The target was GSK3B interacting protein.

Target sequence: RMETDCNPMELSSMSGFEEDSELNGFEGTDMKDMRLEAEAVVNDVLFAVSNMFVSKSLRCADNVAYINVETREGSRYCLELTEAGLRVVGYAFDQVDDDLQTPYHETVYSLLDSLSPAYREAFGNALLQRLEALKRDGQS

Starting binder sequence: SKDIEDQIIEALENISIDDLKEARIIKKMLKFYLKTLEESEDISEDEEIKIYKLSEGLEKIEAIIEELEEEERKRRNQ

Predicted structure:
Amino acid sequence: RMETDCNPMELSSMSGFEEDSELNGFEGTDMKDMRLEAEAVVNDVLFAVSNMFVSKSLRCADNVAYINVETREGSRYCLELTEAGLRVVGYAFDQVDDDLQTPYHETVYSLLDSLSPAYREAFGNALLQRLEALKRDGQS
Amino acid sequence: SKDIEDQIIEALENISIDDLKEARIIKKMLKFYLKTLEESEDISEDEEIKIYKLSEGLEKIEAIIEELEEEERKRRNQ
Repeated sequence: RMETDCNPMELSSMSGFEEDSELNGFEGTDMKDMRLEAEAVVNDVLFAVSNMFVSKSLRCADNVAYINVETREGSRYCLELTEAGLRVVGYAFDQVDDDLQTPYHETVYSLLDSLSPAYREAFGNALLQRLEALKRDGQS
Repeated sequence: SKDIEDQIIEALENISIDDLKEARIIKKMLKFYLKTLEESEDISEDEEIKIYKLSEGLEKIEAIIEELEEEERKRRNQ
């Protein structure tokens, strides 16, 4: 992940796929970009882990993406995201062990809860913080 | 000290959301958090009450989302 500390702005205003997002939009297909879904997954739970990011070393395809995660306990995993869900494929960043027979989880939440005892507490606190921010908006 | 579930339940009692994206995030998080609690071992009576109250909160969030989605459909059909 080299530098795209790109503005995550307006994802809806940028409809490109590809290595450098150079294409002129797309039209009329159900193209699935698992890298985009992987980025959304990371954004959903980044607050509850020590580090998480979509792999740049492992090749993503239309039907598969890889996510590296370090839990608050310090454990590292490489996850595979496909239409079947997420599963652990390695016990280090950017590691794929084709011999692993790990179960698929439908959601990243289920997978992280199974891997990280601290995840549930961090998740609950994040939910509370979002709710409390809404209450302050209503305060007068 | 008040535990996290009680604080979430209290925050849900008078919640008002006007941003559809935020409402959907909260629904997803609450739904999964609730499922995690329901799948715990040895659920106590106190925990069952908290699960029930969180479920009521989820229903409220779902109703808010439905209302916001209807408003968005009306704007698009102008």

All structures and binding outcomes described here were predicted by computation, and none was measured in an experiment.

The first candidate, Q7Y/F32W, left predicted affinity essentially unchanged. In the binder's first helix, Tyr7 lay against target Leu128 as glutamine had. In its second helix, the bulkier Trp32 kept phenylalanine's contact with target Tyr109 but lost Phe123. The starting design remained the incumbent.

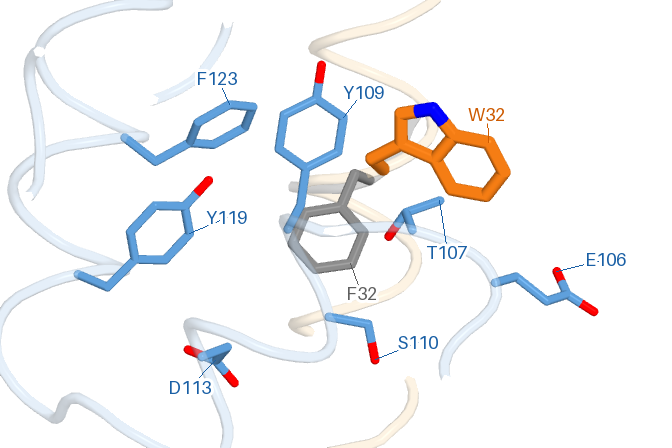
F32W beside target Tyr109, Asp113 and Phe123, with the old side chain gray, the new one orange and target residues blue. Each close-up shows one of several predicted models, with close polar atoms joined by dashes; the text goes by what most predictions agree on, which may be fewer bonds.

A11S/L12P was predicted to diminish binding and was dropped. Both original first-helix residues had packed against target Leu131, and neither replacement did. The binder shifted, forming contacts elsewhere but pulling its Ile4 off the target. Lost nonpolar packing and proline's disruption of the helix were plausible causes.

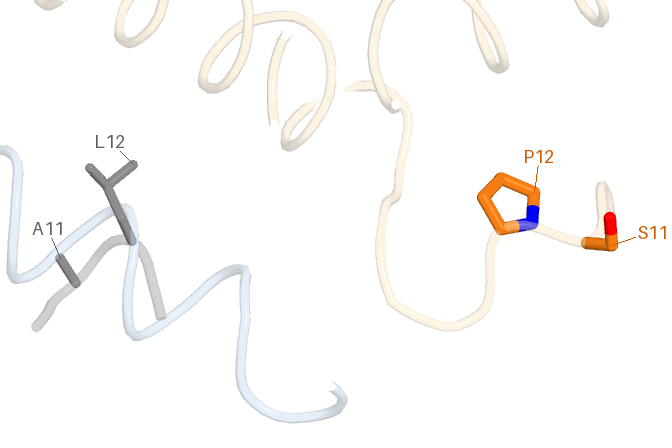
A11S/L12P, with the old binder laid onto the new pose.

S16D/S40Q made no appreciable difference to predicted binding. Both replacements lay in binder loops. Asp16, like serine, only grazed target Leu134, while Gln40 gave up serine's hydrogen bond to target Arg120, suggesting that this bond was dispensable. The incumbent stayed.

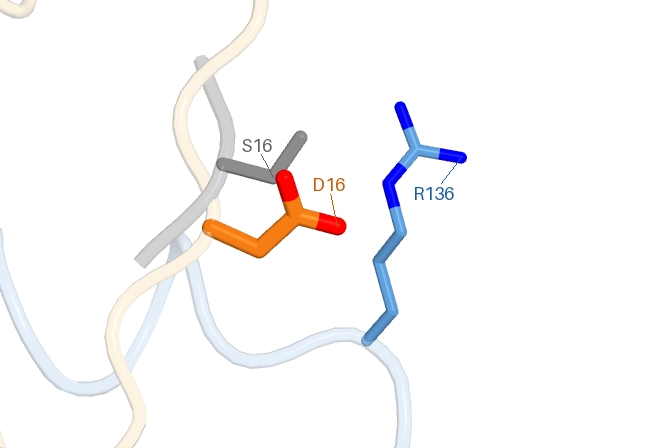
S16D near target Arg136.

With Q7N/E22Y, predicted affinity held level, and neither replacement was kept. Asn7 still met target Leu128, although binder Ile4 lost it. In the second helix, Tyr22 traded glutamate's salt bridge with target Arg130 for packing and a hydrogen bond to that residue's backbone, while retaining Leu134.

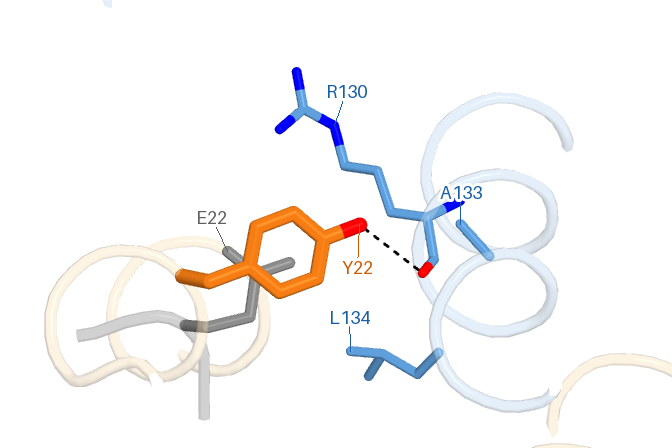
E22Y with target Arg130, Ala133 and Leu134.

Predicted affinity fell sharply for Q7I/I8L/I26D/S40P, which was discarded. No reliable binding arrangement emerged, so the new contacts could not be read. Binder Ile26 had rested on target Leu131 and Leu134, and placing a charged aspartate among leucines was a likely liability, though the other replacements could have contributed.

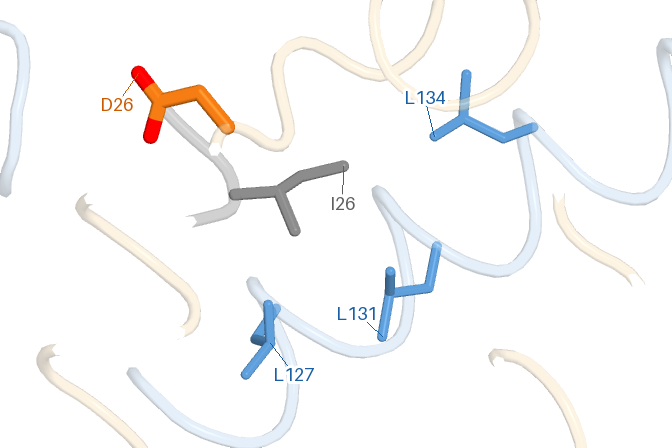
I26D laid onto the earlier design's pose, with target Leu127, Leu131 and Leu134.

Q7F/I26M was predicted to bind about as well as the incumbent, which stayed. Phe7 maintained the contact with target Leu128. The flexible, nonpolar Met26 kept target Leu131 and exchanged Leu134 for Leu127 and Arg130, while binder Leu30 lost Leu127. The packing appeared to be redistributed without net gain.

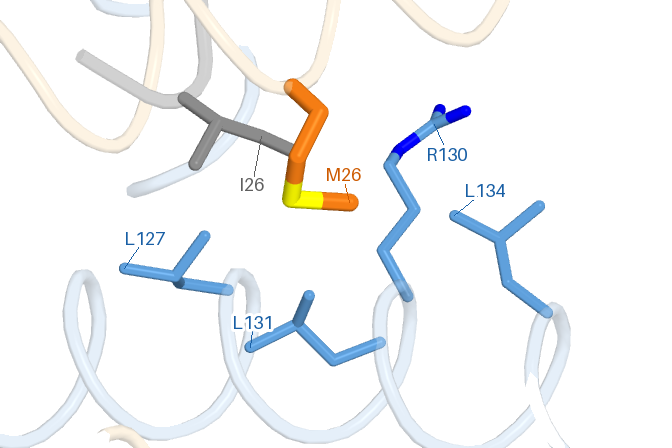
I26M among target Leu127, Arg130, Leu131 and Leu134.

Q7R/E22K neither raised nor lowered predicted affinity and was set aside. Arg7 added a salt bridge to target Glu132, whereas Lys22 forfeited glutamate's bridge to target Arg130. Binder Ile15 also slipped off target Leu134. These changes may have cancelled, or each may have mattered little.

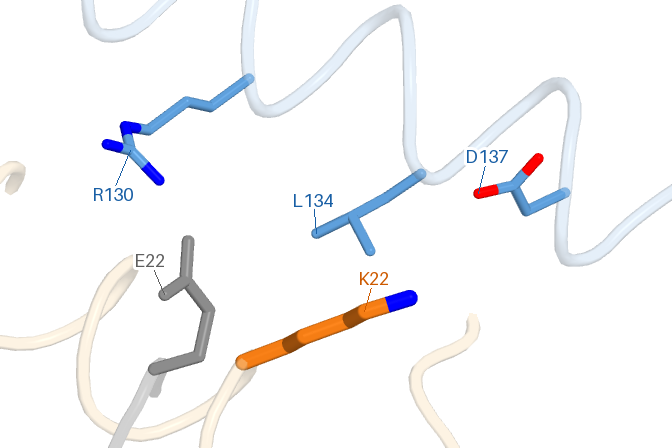
E22K near target Arg130, Leu134 and Asp137.

Predicted binding was similarly steady with K28R/L30A, both in the second helix. Arg28 kept the positive charge but not lysine's salt bridge to target Asp44, and the small Ala30 scarcely reached target Leu127, which leucine had packed against. Neither original contact seemed essential, but the incumbent was retained.

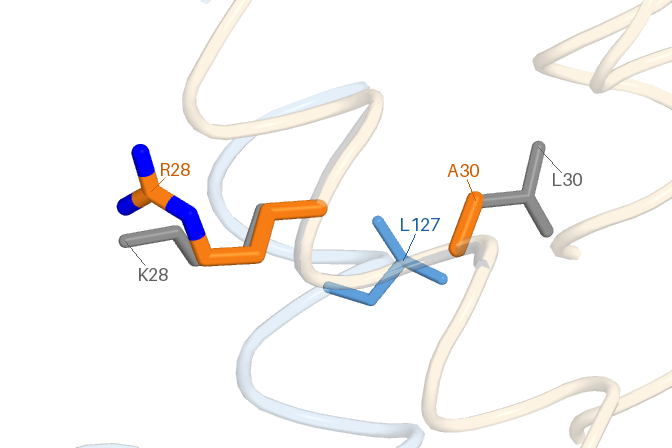
K28R/L30A beside target Leu127, with the old binder laid onto the new pose.

I4E/E22R/I26V/F32Y also left predicted affinity where it was and was not adopted. Tyr32 added hydrogen bonds to target Asp113 and the Tyr109 backbone, and Val26 preserved isoleucine's contacts. However, Glu4 swapped some first-helix packing for a hydrogen bond to target Asn125's backbone, and Arg22 lost the Arg130 salt bridge. New polar contacts, which must displace bound water, brought no net benefit here.

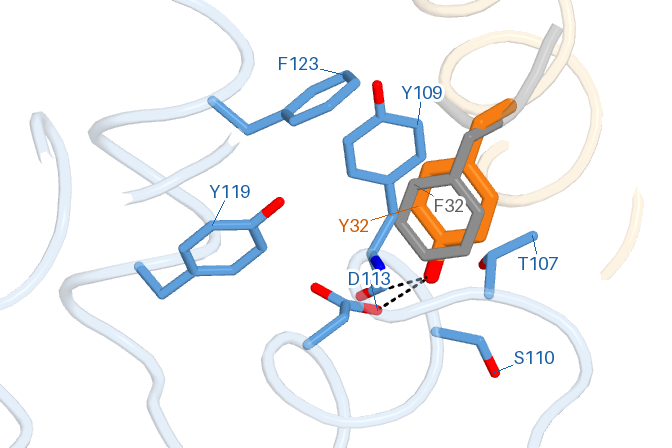
F32Y with target Tyr109, Ser110, Asp113 and Phe123.

For Q7F/I8V, the prediction showed no real change in binding. Phe7 again lay on target Leu128, and Val8, one carbon smaller than isoleucine, still reached target Leu127 and Leu128. This hydrophobic patch apparently tolerated modest trimming. The incumbent stood.

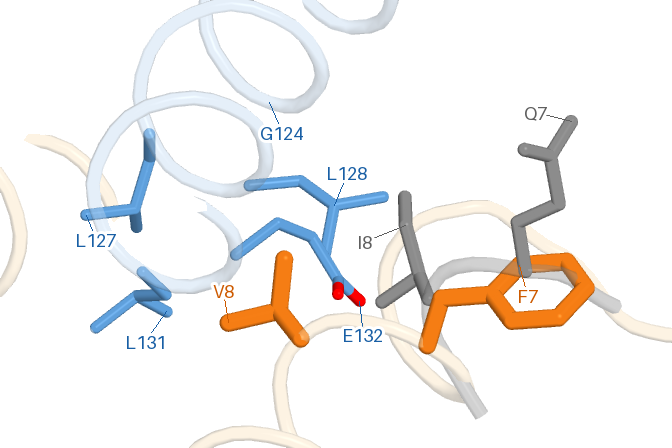
Q7F/I8V near target Gly124, Leu127, Leu128, Leu131 and Glu132.

Q7R/I25Y had no clear effect on predicted affinity and was not kept. This time Arg7 touched target Leu128 without bridging to Glu132, suggesting that the salt bridge was unreliable. The second-helix Tyr25 packed on target Arg130 just as isoleucine had, so its ring found no new partner.

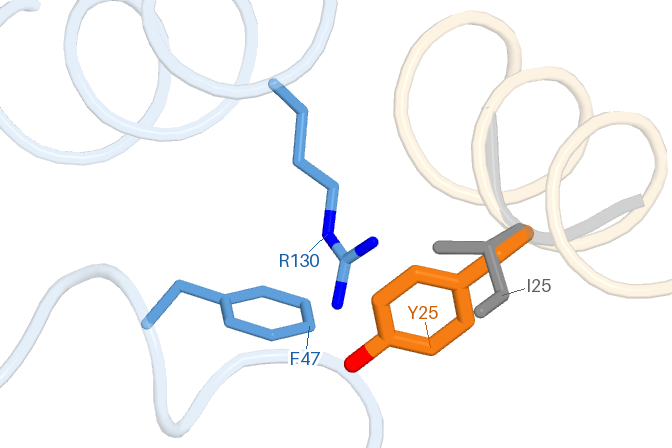
I25Y with target Phe47 and Arg130, the old binder laid onto the new pose.

S16E/F32I/Y33F/K74R was predicted to boost binding greatly and became the incumbent. The branched Ile32 kept target Tyr109 and Phe123 and also reached Asp44. Phe33, lacking tyrosine's hydroxyl, released target Arg120 but stayed on Phe123, Gly124 and Leu127. Glu16 remained peripheral, and Arg74 in the third helix had no stable target contact. A better nonpolar fit around target Phe123 was a reasonable inference, though no replacement was tested alone.

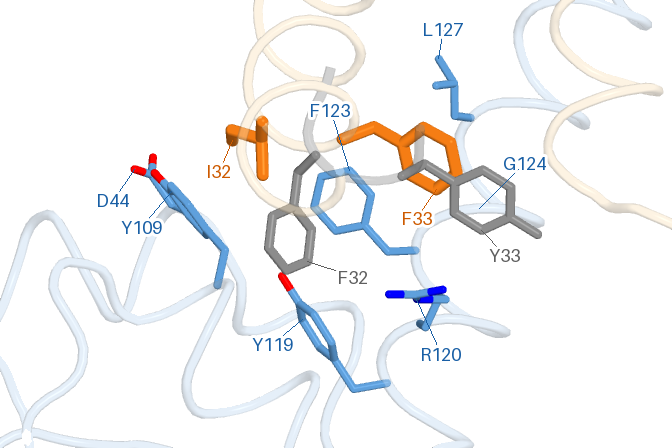
F32I/Y33F with target Asp44, Tyr109, Arg120, Phe123, Gly124 and Leu127.

Predicted affinity fell with K28E/M29G, so the incumbent stayed. Binder Met29 had nestled among target Phe47, Phe123, Ala126 and Leu127; glycine left that space nearly empty and is also a poor helix former. Glu28 lost the salt bridge to target Asp44. Since that bridge had been lost harmlessly before, methionine's removal seemed the likelier cause, although charge reversal might also have hurt.

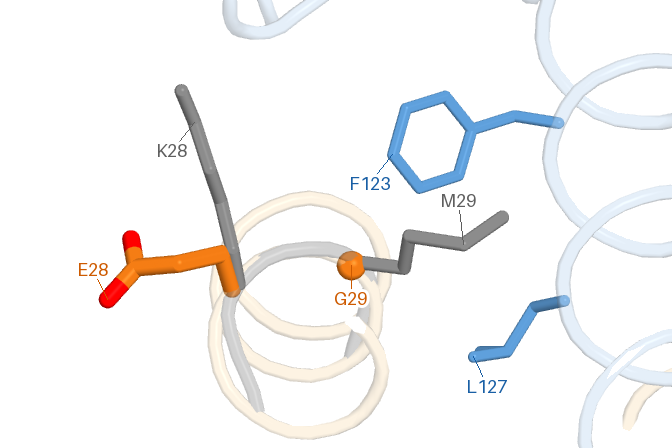
K28E/M29G near target Phe123 and Leu127, with the old binder laid onto the new pose.

S40A/E41P raised predicted affinity, and both replacements were carried forward. Binder Ser40 had by then only brushed target Arg120, and neither new loop residue held a target contact. Nearby, binder Glu39 began packing on target Ser110. Proline may have stiffened the loop favorably, but the contacts did not establish this.

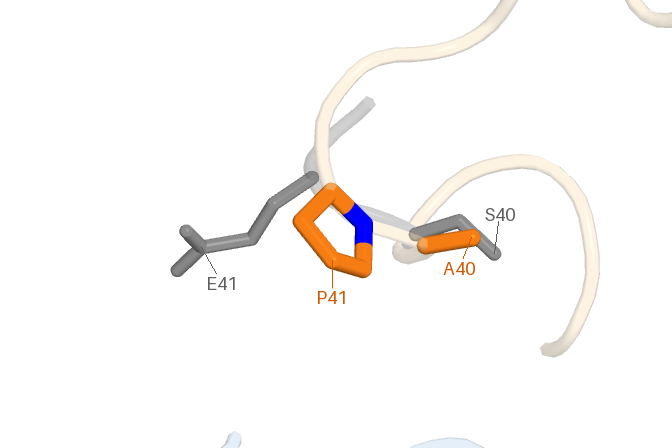
S40A/E41P, with the old binder laid onto the new pose.

K31H/I32W was predicted to diminish binding severely and was dropped. Binder position 31 engaged the target neither before nor after. Trp32 hydrogen-bonded to target Tyr109 but surrendered Asp44 and Phe123, while binder Ile26 and Glu39 also lost contacts. Tryptophan had been tolerated in place of phenylalanine, so the drop may have reflected losing a better fit provided by isoleucine.

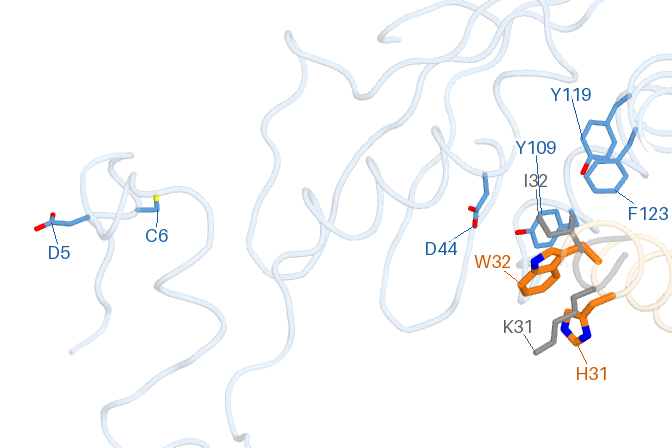
K31H/I32W near target Asp44, Tyr109, Tyr119 and Phe123.

I8F/K27Y/I32V/L37K left predicted affinity about even, and the incumbent held. The larger Phe8 extended to target Leu131, while the shorter Val32 lost Asp44 but retained Tyr109 and Phe123. Lys37 abandoned leucine's packing on target Arg120, and position 27 remained out of contact. The binder shifted, and gains and losses may have balanced.

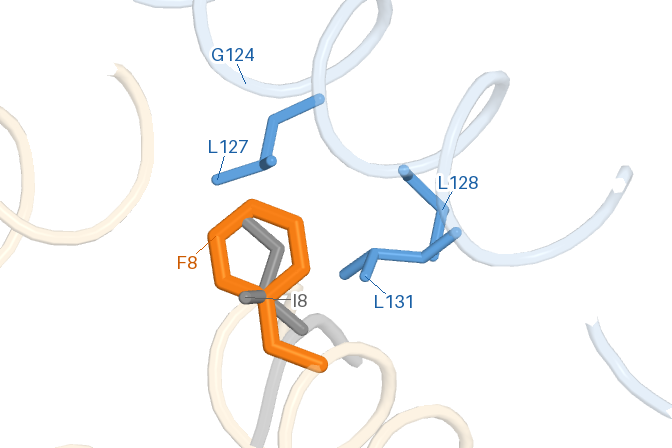
I8F among target Gly124, Leu127, Leu128 and Leu131.

With E5Q/L12F/I32L/L37Y, predicted affinity fell steeply, and the candidate was discarded. Phe12, Leu32 and Tyr37 all kept their predecessors' target partners, and Gln5 lost only a faint touch on target Arg120. Binder Thr36 moved from target Asp113 to Arg120. These contacts did not explain so large a fall; added bulk or altered branching might have strained the fit.

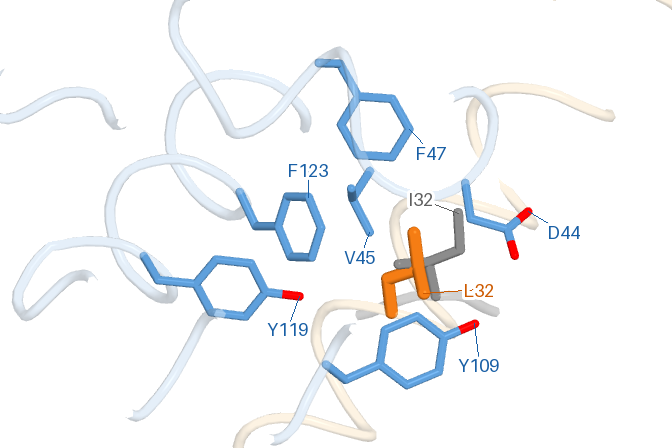
I32L with target Asp44, Phe47, Tyr109, Tyr119 and Phe123.

I17T/K35I was predicted to boost binding and became the incumbent. In the binder's first loop, Thr17 still packed on target Leu134. In the second helix, Ile35 took over lysine's contact with target Tyr109. An uncharged, hydrophobic side chain may have suited that ring better, but the partners were unchanged and the two replacements were not separated.

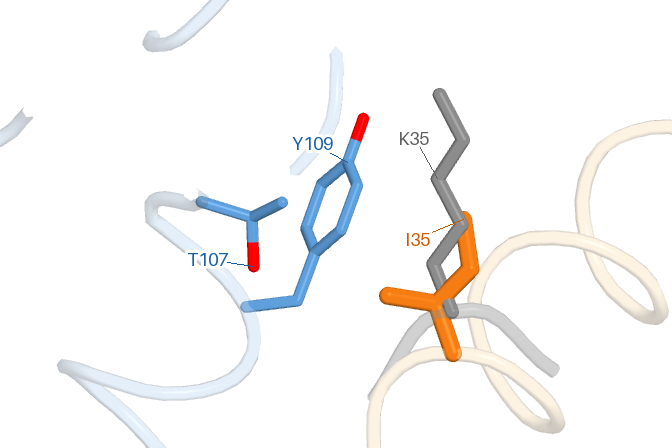
K35I beside target Thr107 and Tyr109.

This candidate was the best overall, with a confidently modelled interface and far higher predicted affinity than the start. It carried S16E/I17T/F32I/Y33F/K35I/S40A/E41P/K74R.

Final binder sequence: SKDIEDQIIEALENIETDDLKEARIIKKMLKIFLITLEEAPDISEDEEIKIYKLSEGLEKIEAIIEELEEEERRRRNQ

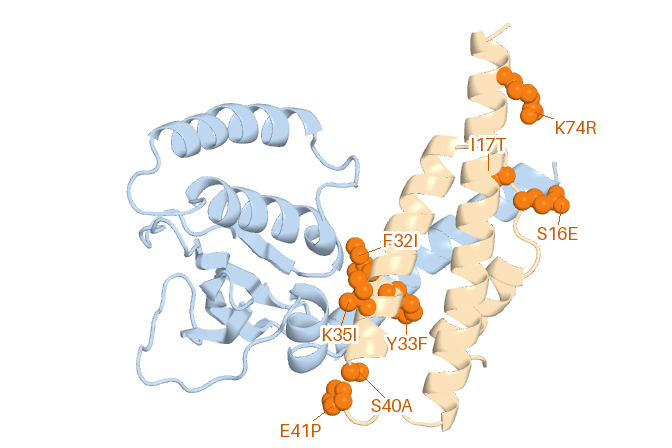
The final complex, with the target pale blue, the binder pale orange and side chains differing from the start as orange spheres.

The predictions favored a binder that covered the target's hydrophobic surface from Phe123 to Leu134 with two helices. On the binder, that meant nonpolar side chains at 8, 11 and 12 against target Leu127, Leu128 and Leu131, a hydrophobic residue at 26, and Met29 reaching toward target Phe47 and Phe123. The best design also placed Ile32, Phe33 and Ile35 around target Tyr109 and Phe123, with Ala40 and Pro41 in the following loop, although these gains all came from combined replacements. Valine was tolerated at 32, whereas tryptophan and leucine appeared in candidates predicted to bind far more weakly.

Binder positions 7 and 22 accepted varied chemistry, and extra salt bridges or hydrogen bonds gave no dependable predicted benefit. The predictions argued against proline within the first helix, aspartate among the target's leucines and glycine in place of Met29, each seen only alongside other replacements.